Scientist: The site includes a methionine at the very start of the target chain, alongside a short strand, helices and loops. The target is a bacterial GNAT family N-acetyltransferase, and the binder is an 88-residue minibinder.

Target sequence: MEERRNGYLLSTDLALWDAAAIHAALTASYWAAGVPLDVVTRSLTHSLGVGAYLDPTDGGSPGPSGASDQAGVAGRRPGDPGQAAEAQAGVAGRRPEQVGFVRVVTDRATFAWVCDVYVLPAHRGRALGKRMMAMLMAHPELQGLRRWMLATRDAHGLYAQFGFEPLPVPSRFMQLPNRSDYGGERPTERRGSPPSSAGR

Starting binder: SIKDELKKLIVKLYKLLSKLFDYNDDDDDDDDDDTKLLTAYVEIVRGGSKIFRRNANDNDDDDDEEGLKKYKKELSMFEKKVDEVLSR

Computed backbone of the complex, before any changes:
């Protein structure tokens, strides 16, 4: 599926995913701070999802050096993302500049875990998160699933519009937690703490 | 197959919703229309997904032609609502 509107391309084509841009945004996020590039690239090879891109037919986006800087505006220092923009610009048959992302971990039959949702700050306020979620729910390979799940710190209002609800019986869900592995400044967590993205 | 037809119809449903993304999201207009249409979209998507699960075994015993007809009617009603919003 793809859709071009208001200067943006939205697409389910995984070949358009810019791993370097995605990595820069994720490593700056509160949920994946410091995530290594090789972890990101492995996760992408096992996932479906939707990307949001500057529409290359608008004549203004032939692979700008600013894609990594826009991810840097999402909380990363400018020095880290410059390599992604150069790599993108140097590839024949260019990928458009990626400005948003949603990923699902799925068997395409029973379950989808929605994660790593972002829109770069310069592109927020344009309903791209809503557009990506709407496209994701219409994904032909994601029909008939028994359950969709996600965790969010502060975006409950967005996902509620798509029929997501708090777990009716949270105690039926268990985790085997791992310590913070990406070198973040995170406190040690114990099972039994109040549930919340804020408590992590 | 019913599954293949449902996949085509869900893509069409998304394309109908996506016309509202061109309809300027000026906050002076009624956000209730956008919320109502998104709610209707989600309900139609979930309805199709339920039919798709029943056809996972590909059995004729369920006779899901009635479900598919209902889905097509809901899609047609949704298109009418989208056209009404865009005509303002």

Colleague: All structures and binding effects here are computed by a model, not measured. Each trial changes binder residues in the parent, the best design so far.

Scientist: What about S18A+K19G+D25P? In the first helix, S18 packs and hydrogen-bonds at the target's E3 and R5, while K19 grazes R5. D25, in a loop, has no lasting contact.

Colleague: The trio is predicted to diminish binding, so the starting design stays. A18 keeps the E3 contact and a backbone bond to R5 but loses the other R5 contacts. Glycine may also loosen the helix, though no change is isolated.

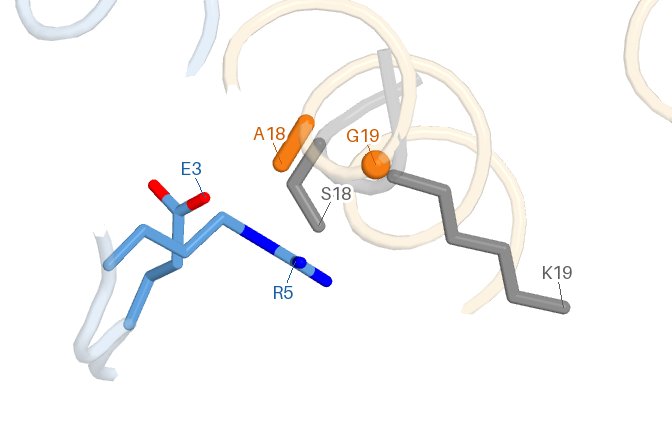
S18A and K19G beside target E3 and R5, with old side chains gray, new ones orange and target residues blue. Only one of the repeated predictions is pictured each time, with dashes for its possible hydrogen bonds; the discussion ignores those that don't recur across predictions.

Scientist: And D25P+F52I+R53Q? In the second helix, F52 rests on target Q143, while R53 touches G144 and bonds to the L145 backbone.

Colleague: This is predicted to boost binding and becomes the parent. I52 reaches both Q143 and G144, Q53 keeps the arginine's contacts, and P25 stays off the target. Smaller side chains may suit this loop, and removing a positive charge near target R146 could help.

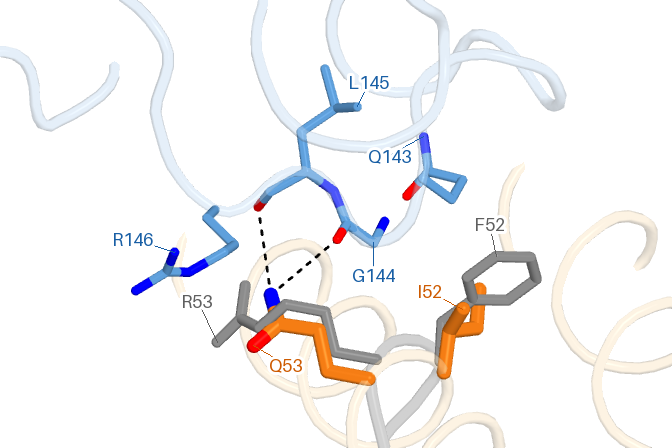
R53Q and F52I with target Q143, G144, L145 and R146.

Scientist: How does K7R+I10A+Y41F fare? K7 lies against target P140 and I10 against A138 and Q143. Y41, in the second helix, packs on A134 and bonds to its backbone.

Colleague: Predicted binding holds level, and the parent stays. R7 adds a bond to the P140 backbone and touches Q143, while A10 keeps both neighbours. F41 lacks the hydroxyl and its bond, and binder Q53 slips off G144. Gains and losses may cancel.

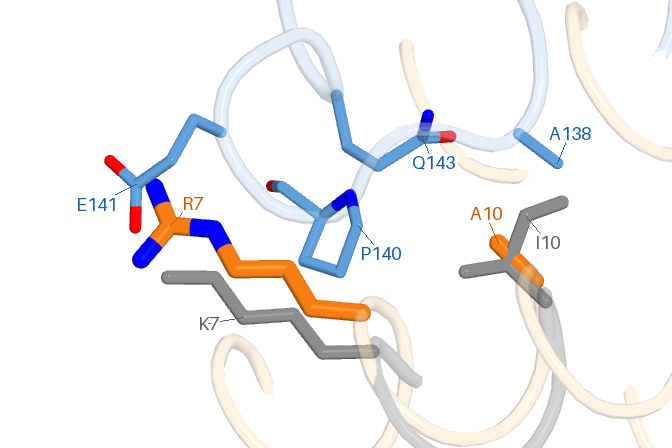
K7R and I10A near target A138, P140, E141 and Q143.

Scientist: Take K19D+L38F+Q53E. K19 skims target R5, L38 in the second helix sits on Q161 and F162, and Q53 meets G144 and L145.

Colleague: Little difference in binding is predicted, so these are dropped. D19 and E53 form salt bridges with target R5 and R146, though E53 loses the L145 bond. F38 adds K130 to its contacts. Exposed charge pairs may barely repay the cost of shedding water.

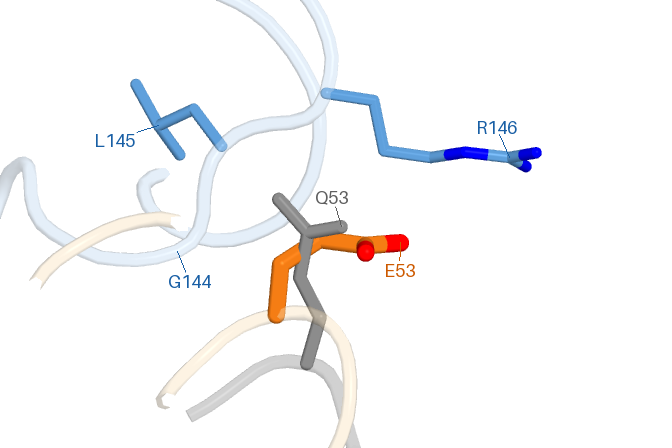
Q53E beside target G144, L145 and R146.

Scientist: What happens with K7Q+K15Y+K19A? These first-helix lysines, in order, touch target P140, bond to the E2 backbone and brush R5.

Colleague: Binding is predicted to stay much the same, leaving the parent in place. Q7 adds a bond to the P140 backbone, Y15 keeps the E2 bond and packs there, and A19 remains marginal. None of these lysines appears essential.

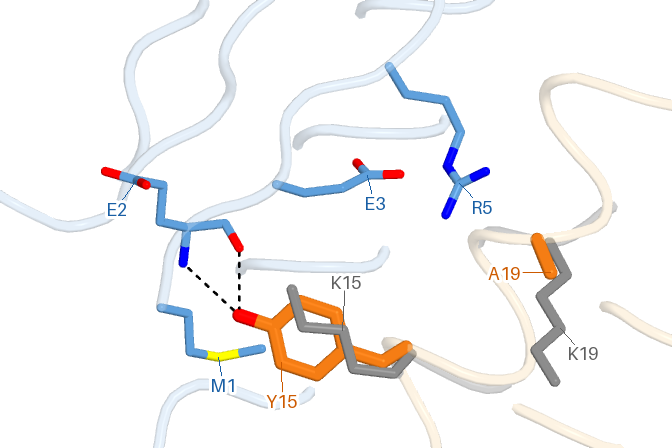
K15Y and K19A with target M1, E2, E3 and R5.

Scientist: And S18A+D64I+E65K? S18 packs and bonds with target E3, and makes a backbone bond with R5. D64 and E65, in the third helix, have no persistent target contacts.

Colleague: The prediction is essentially unchanged binding, so nothing carries forward. A18 loses only the hydrogen bond to E3, binder V11 leaves target M1, and the third-helix positions still make no steady contact. The serine hydroxyl looks dispensable.

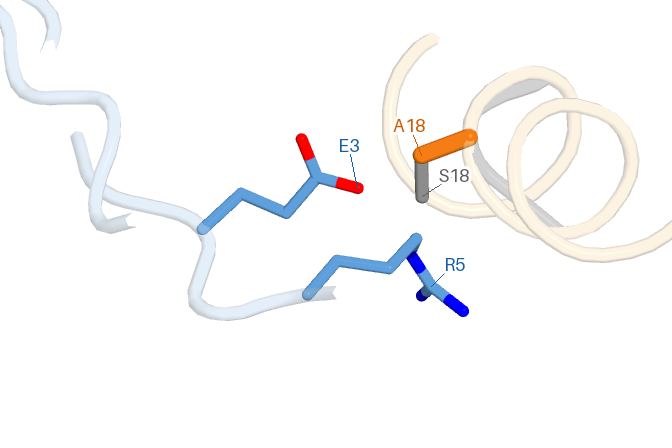
S18A next to target E3 and R5.

Scientist: What of L38Q+S49Q? L38 covers target Q161 and F162, and S49, further along that helix, bonds to the G144 backbone.

Colleague: The pair is predicted to diminish binding sharply and is discarded. Q38 leaves both partners and only grazes K130. Q49 packs on Q143 and G144, bonding to Q143 instead, while binder V45 loses target M137. Removing nonpolar cover from F162 is a plausible cause, but the longer residue at 49 could also push the helix away.

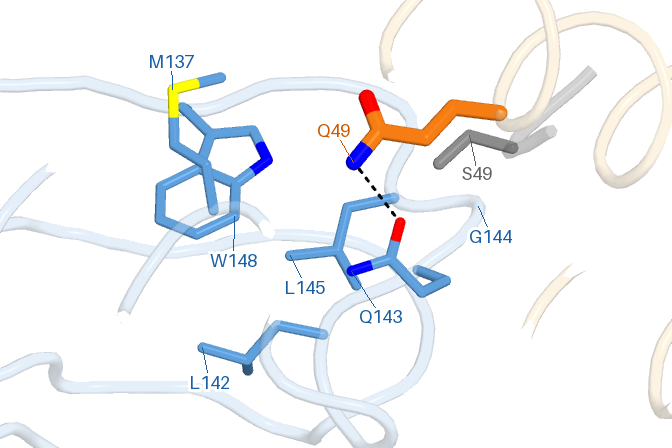
S49Q among target M137, L142, Q143, G144, L145 and W148.

Scientist: Consider I10L+L38Y+I52Y. I10 contacts target A138 and Q143, L38 contacts Q161 and F162, and I52 contacts Q143 and G144.

Colleague: Together they are predicted to diminish binding, so the parent stands. The binder shifts: L10 loses A138, Y38 loses F162, and Y52 merely brushes P140. Despite new contacts along the first helix, Y14 leaves target A138, V45 leaves M137, and S18 loses its R5 bond. Phenylalanine was tolerated at 38, so bulk there is unlikely to be the whole explanation.

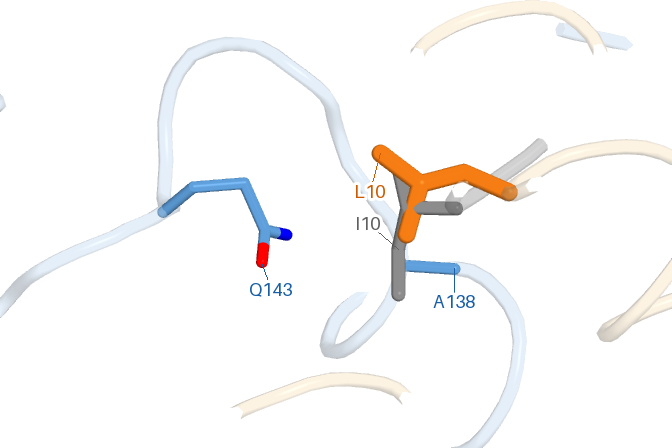
I10L beside target A138 and Q143.

Scientist: How about Y41W+V42S? Y41 packs and bonds at target A134, and V42 leans on F162.

Colleague: Diminished binding is predicted, and neither is kept. W41 spreads over A134, M137, A138 and F162 but loses the backbone bond. S42 still touches F162 and bonds to the Q161 backbone. Binder V45, however, loses M137. The larger ring may crowd it out, or serine may be too polar for this patch.

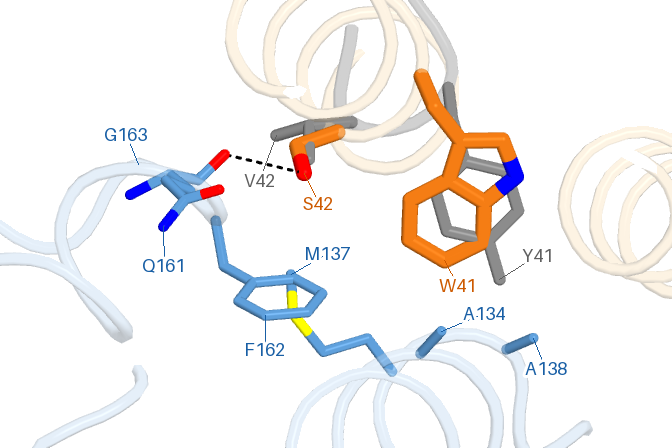
Y41W and V42S with target A134, M137, A138, Q161, F162 and G163.

Scientist: And Y14L+F21G+V42Y? In the first helix, Y14 lies among target M1, E3, A134, M135 and A138, bonding to E3. F21 rests on R131, and V42 on F162.

Colleague: This set is predicted to diminish binding severely and is rejected. No reliable bound arrangement emerges, so new contacts cannot be read. Losing two aromatic rings probably strips away important packing, and tyrosine at 42 may not fit.

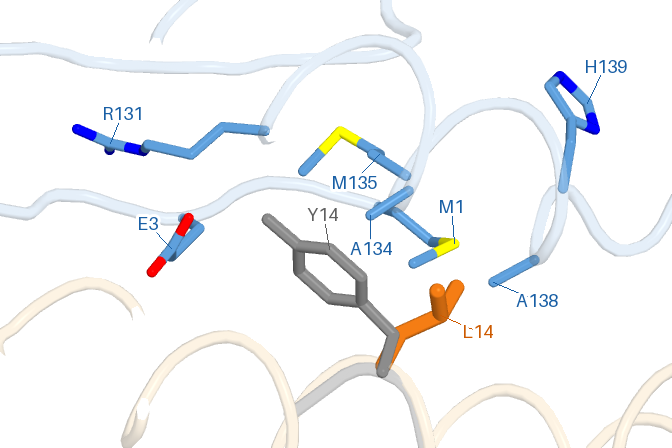
Y14L, overlaid on the parent's pose, with target M1, E3, R131, A134, M135, A138 and H139.

Scientist: What does Y41K+V42D do? Again, the original residues meet target A134 and F162.

Colleague: It too is predicted to diminish binding greatly, with no convincing placement on the target, and the parent remains. Two charges would face a largely nonpolar surface, where burying them is probably costly.

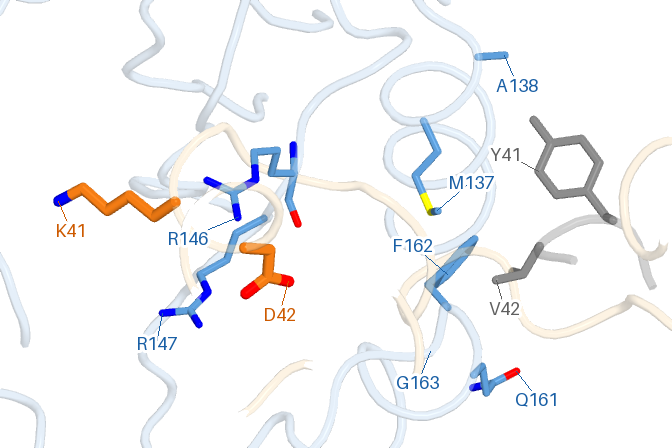
Y41K and V42D, superimposed on the parent's pose, near target M137, A138, R146, R147, Q161, F162 and G163.

Scientist: Then K7S+S18G+K19Y? K7 touches target P140, S18 engages E3 and R5, and K19 hardly reaches R5.

Colleague: A steep drop in binding is predicted, so these are set aside. S7 loses P140 and just skims Q143, G18 retains only the backbone bond to R5, and Y19 stays marginal. Unlike alanine, glycine gives up the packing on E3 and favors helices poorly. That may matter, as may the shortened residue at 7.

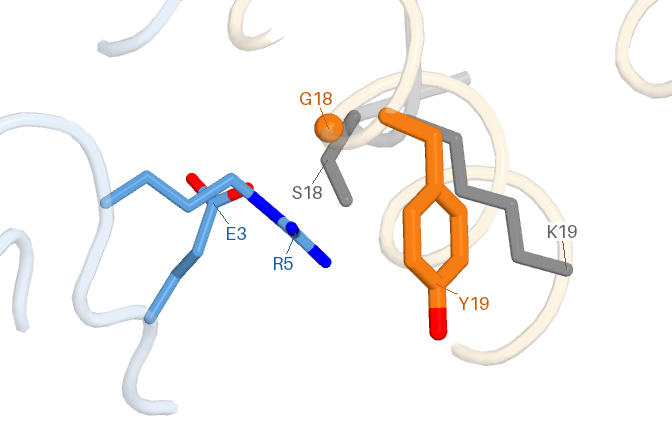
S18G and K19Y alongside target E3 and R5.

Scientist: What about V11L+Y14N+F21G? V11 touches target M1 and P140, Y14 spans the strand and helix from M1 and E3 to A138, and F21 meets R131.

Colleague: These are predicted to diminish binding heavily and are not adopted. The model cannot place the binder with confidence. Asparagine probably cannot fill the tyrosine's space, but both trials shrinking Y14 also carry F21G, so their effects cannot be separated.

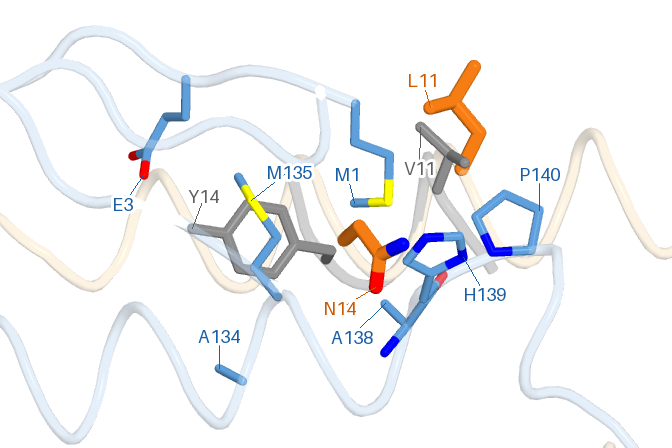
Y14N and V11L, laid over the parent's pose, with target M1, E3, A134, M135, A138, H139 and P140.

Scientist: And Y14W+K15E+D22E? Y14 has those same partners and K15 bonds to the target's E2 backbone. D22 forms a salt bridge with R5 and bonds to N6.

Colleague: Binding comes out about even in the prediction, so the parent is retained. W14 keeps all the tyrosine's packing and adds E2, without the E3 bond. E15 loses steady contact, E22 only packs on R5, and binder L38 gains target K130. A large ring at 14 seems to matter more than these polar links.

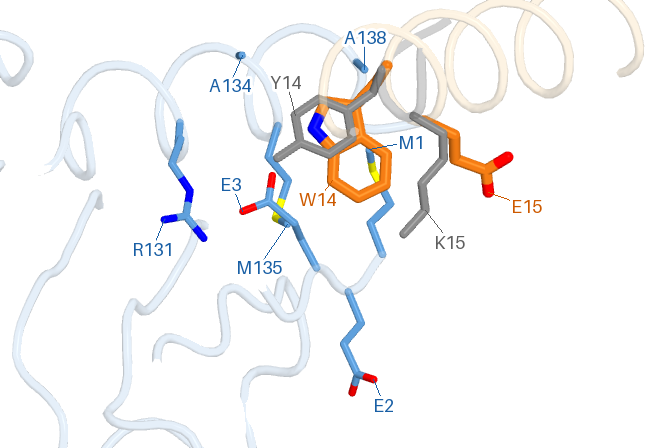
Y14W and K15E with target M1, E2, E3, R131, A134, M135 and A138.

Scientist: How does S18A+I44L do? S18 contacts target E3 and R5, while I44, in the second helix, has no stable target contact.

Colleague: The pair is predicted to boost binding and becomes the parent. A18 trades the E3 hydrogen bond for packing on R5, keeping its other contacts. L44 stays off the target, so contacts explain little. Both new residues favor helices and may steady the fold. Since S18A brought no gain in its other combinations, it cannot take the credit alone.

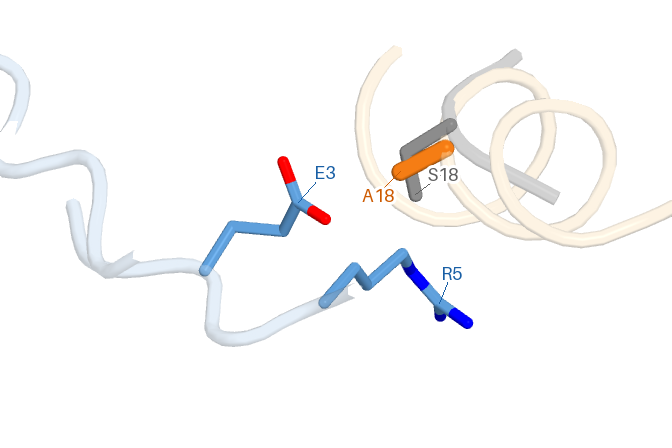
S18A against target E3 and R5.

Scientist: Which design comes out best overall?

Colleague: That one, carrying S18A+D25P+I44L+F52I+R53Q. It is predicted to bind better than the starting design, with a confidently modelled interface.

Final binder: SIKDELKKLIVKLYKLLAKLFDYNPDDDDDDDDDTKLLTAYVELVRGGSKIIQRNANDNDDDDDEEGLKKYKKELSMFEKKVDEVLSR

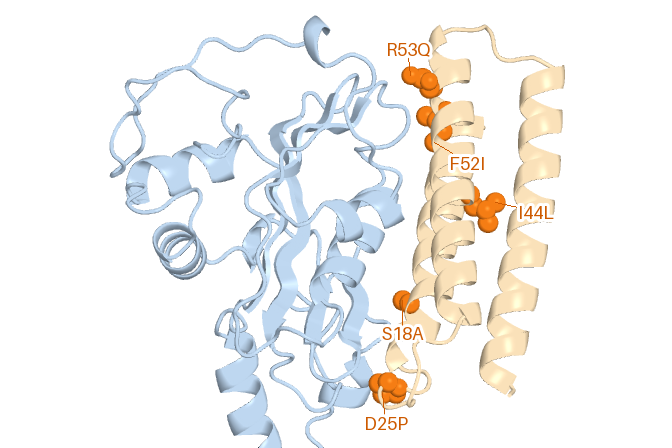
The final complex, with the target pale blue, the binder pale orange and side chains that differ from the start as orange spheres.

Scientist: So what does this target want from a binder?

Colleague: The predictions favor two helices laid across its nonpolar surface, though every inference comes from combined changes. On the first, they favor a large aromatic at 14 between target M1, E3, A134 and M135, with F21 retained against R131. Position 18 suits alanine or serine, with a backbone bond to target R5.

On the second, they favor leucine or phenylalanine at 38 and valine at 42 against target F162, and tyrosine or phenylalanine at 41 on A134. V45 should stay on M137, since every trial that loses this contact fares worse. S49, I52 and Q53 suit the target loop around Q143 and G144.

Extra salt bridges at the edge bring no evident gain. The predictions argue against glycine in the first helix, shrinking both its aromatics, charges at 41 and 42, and substitutions that pull position 38 off target F162.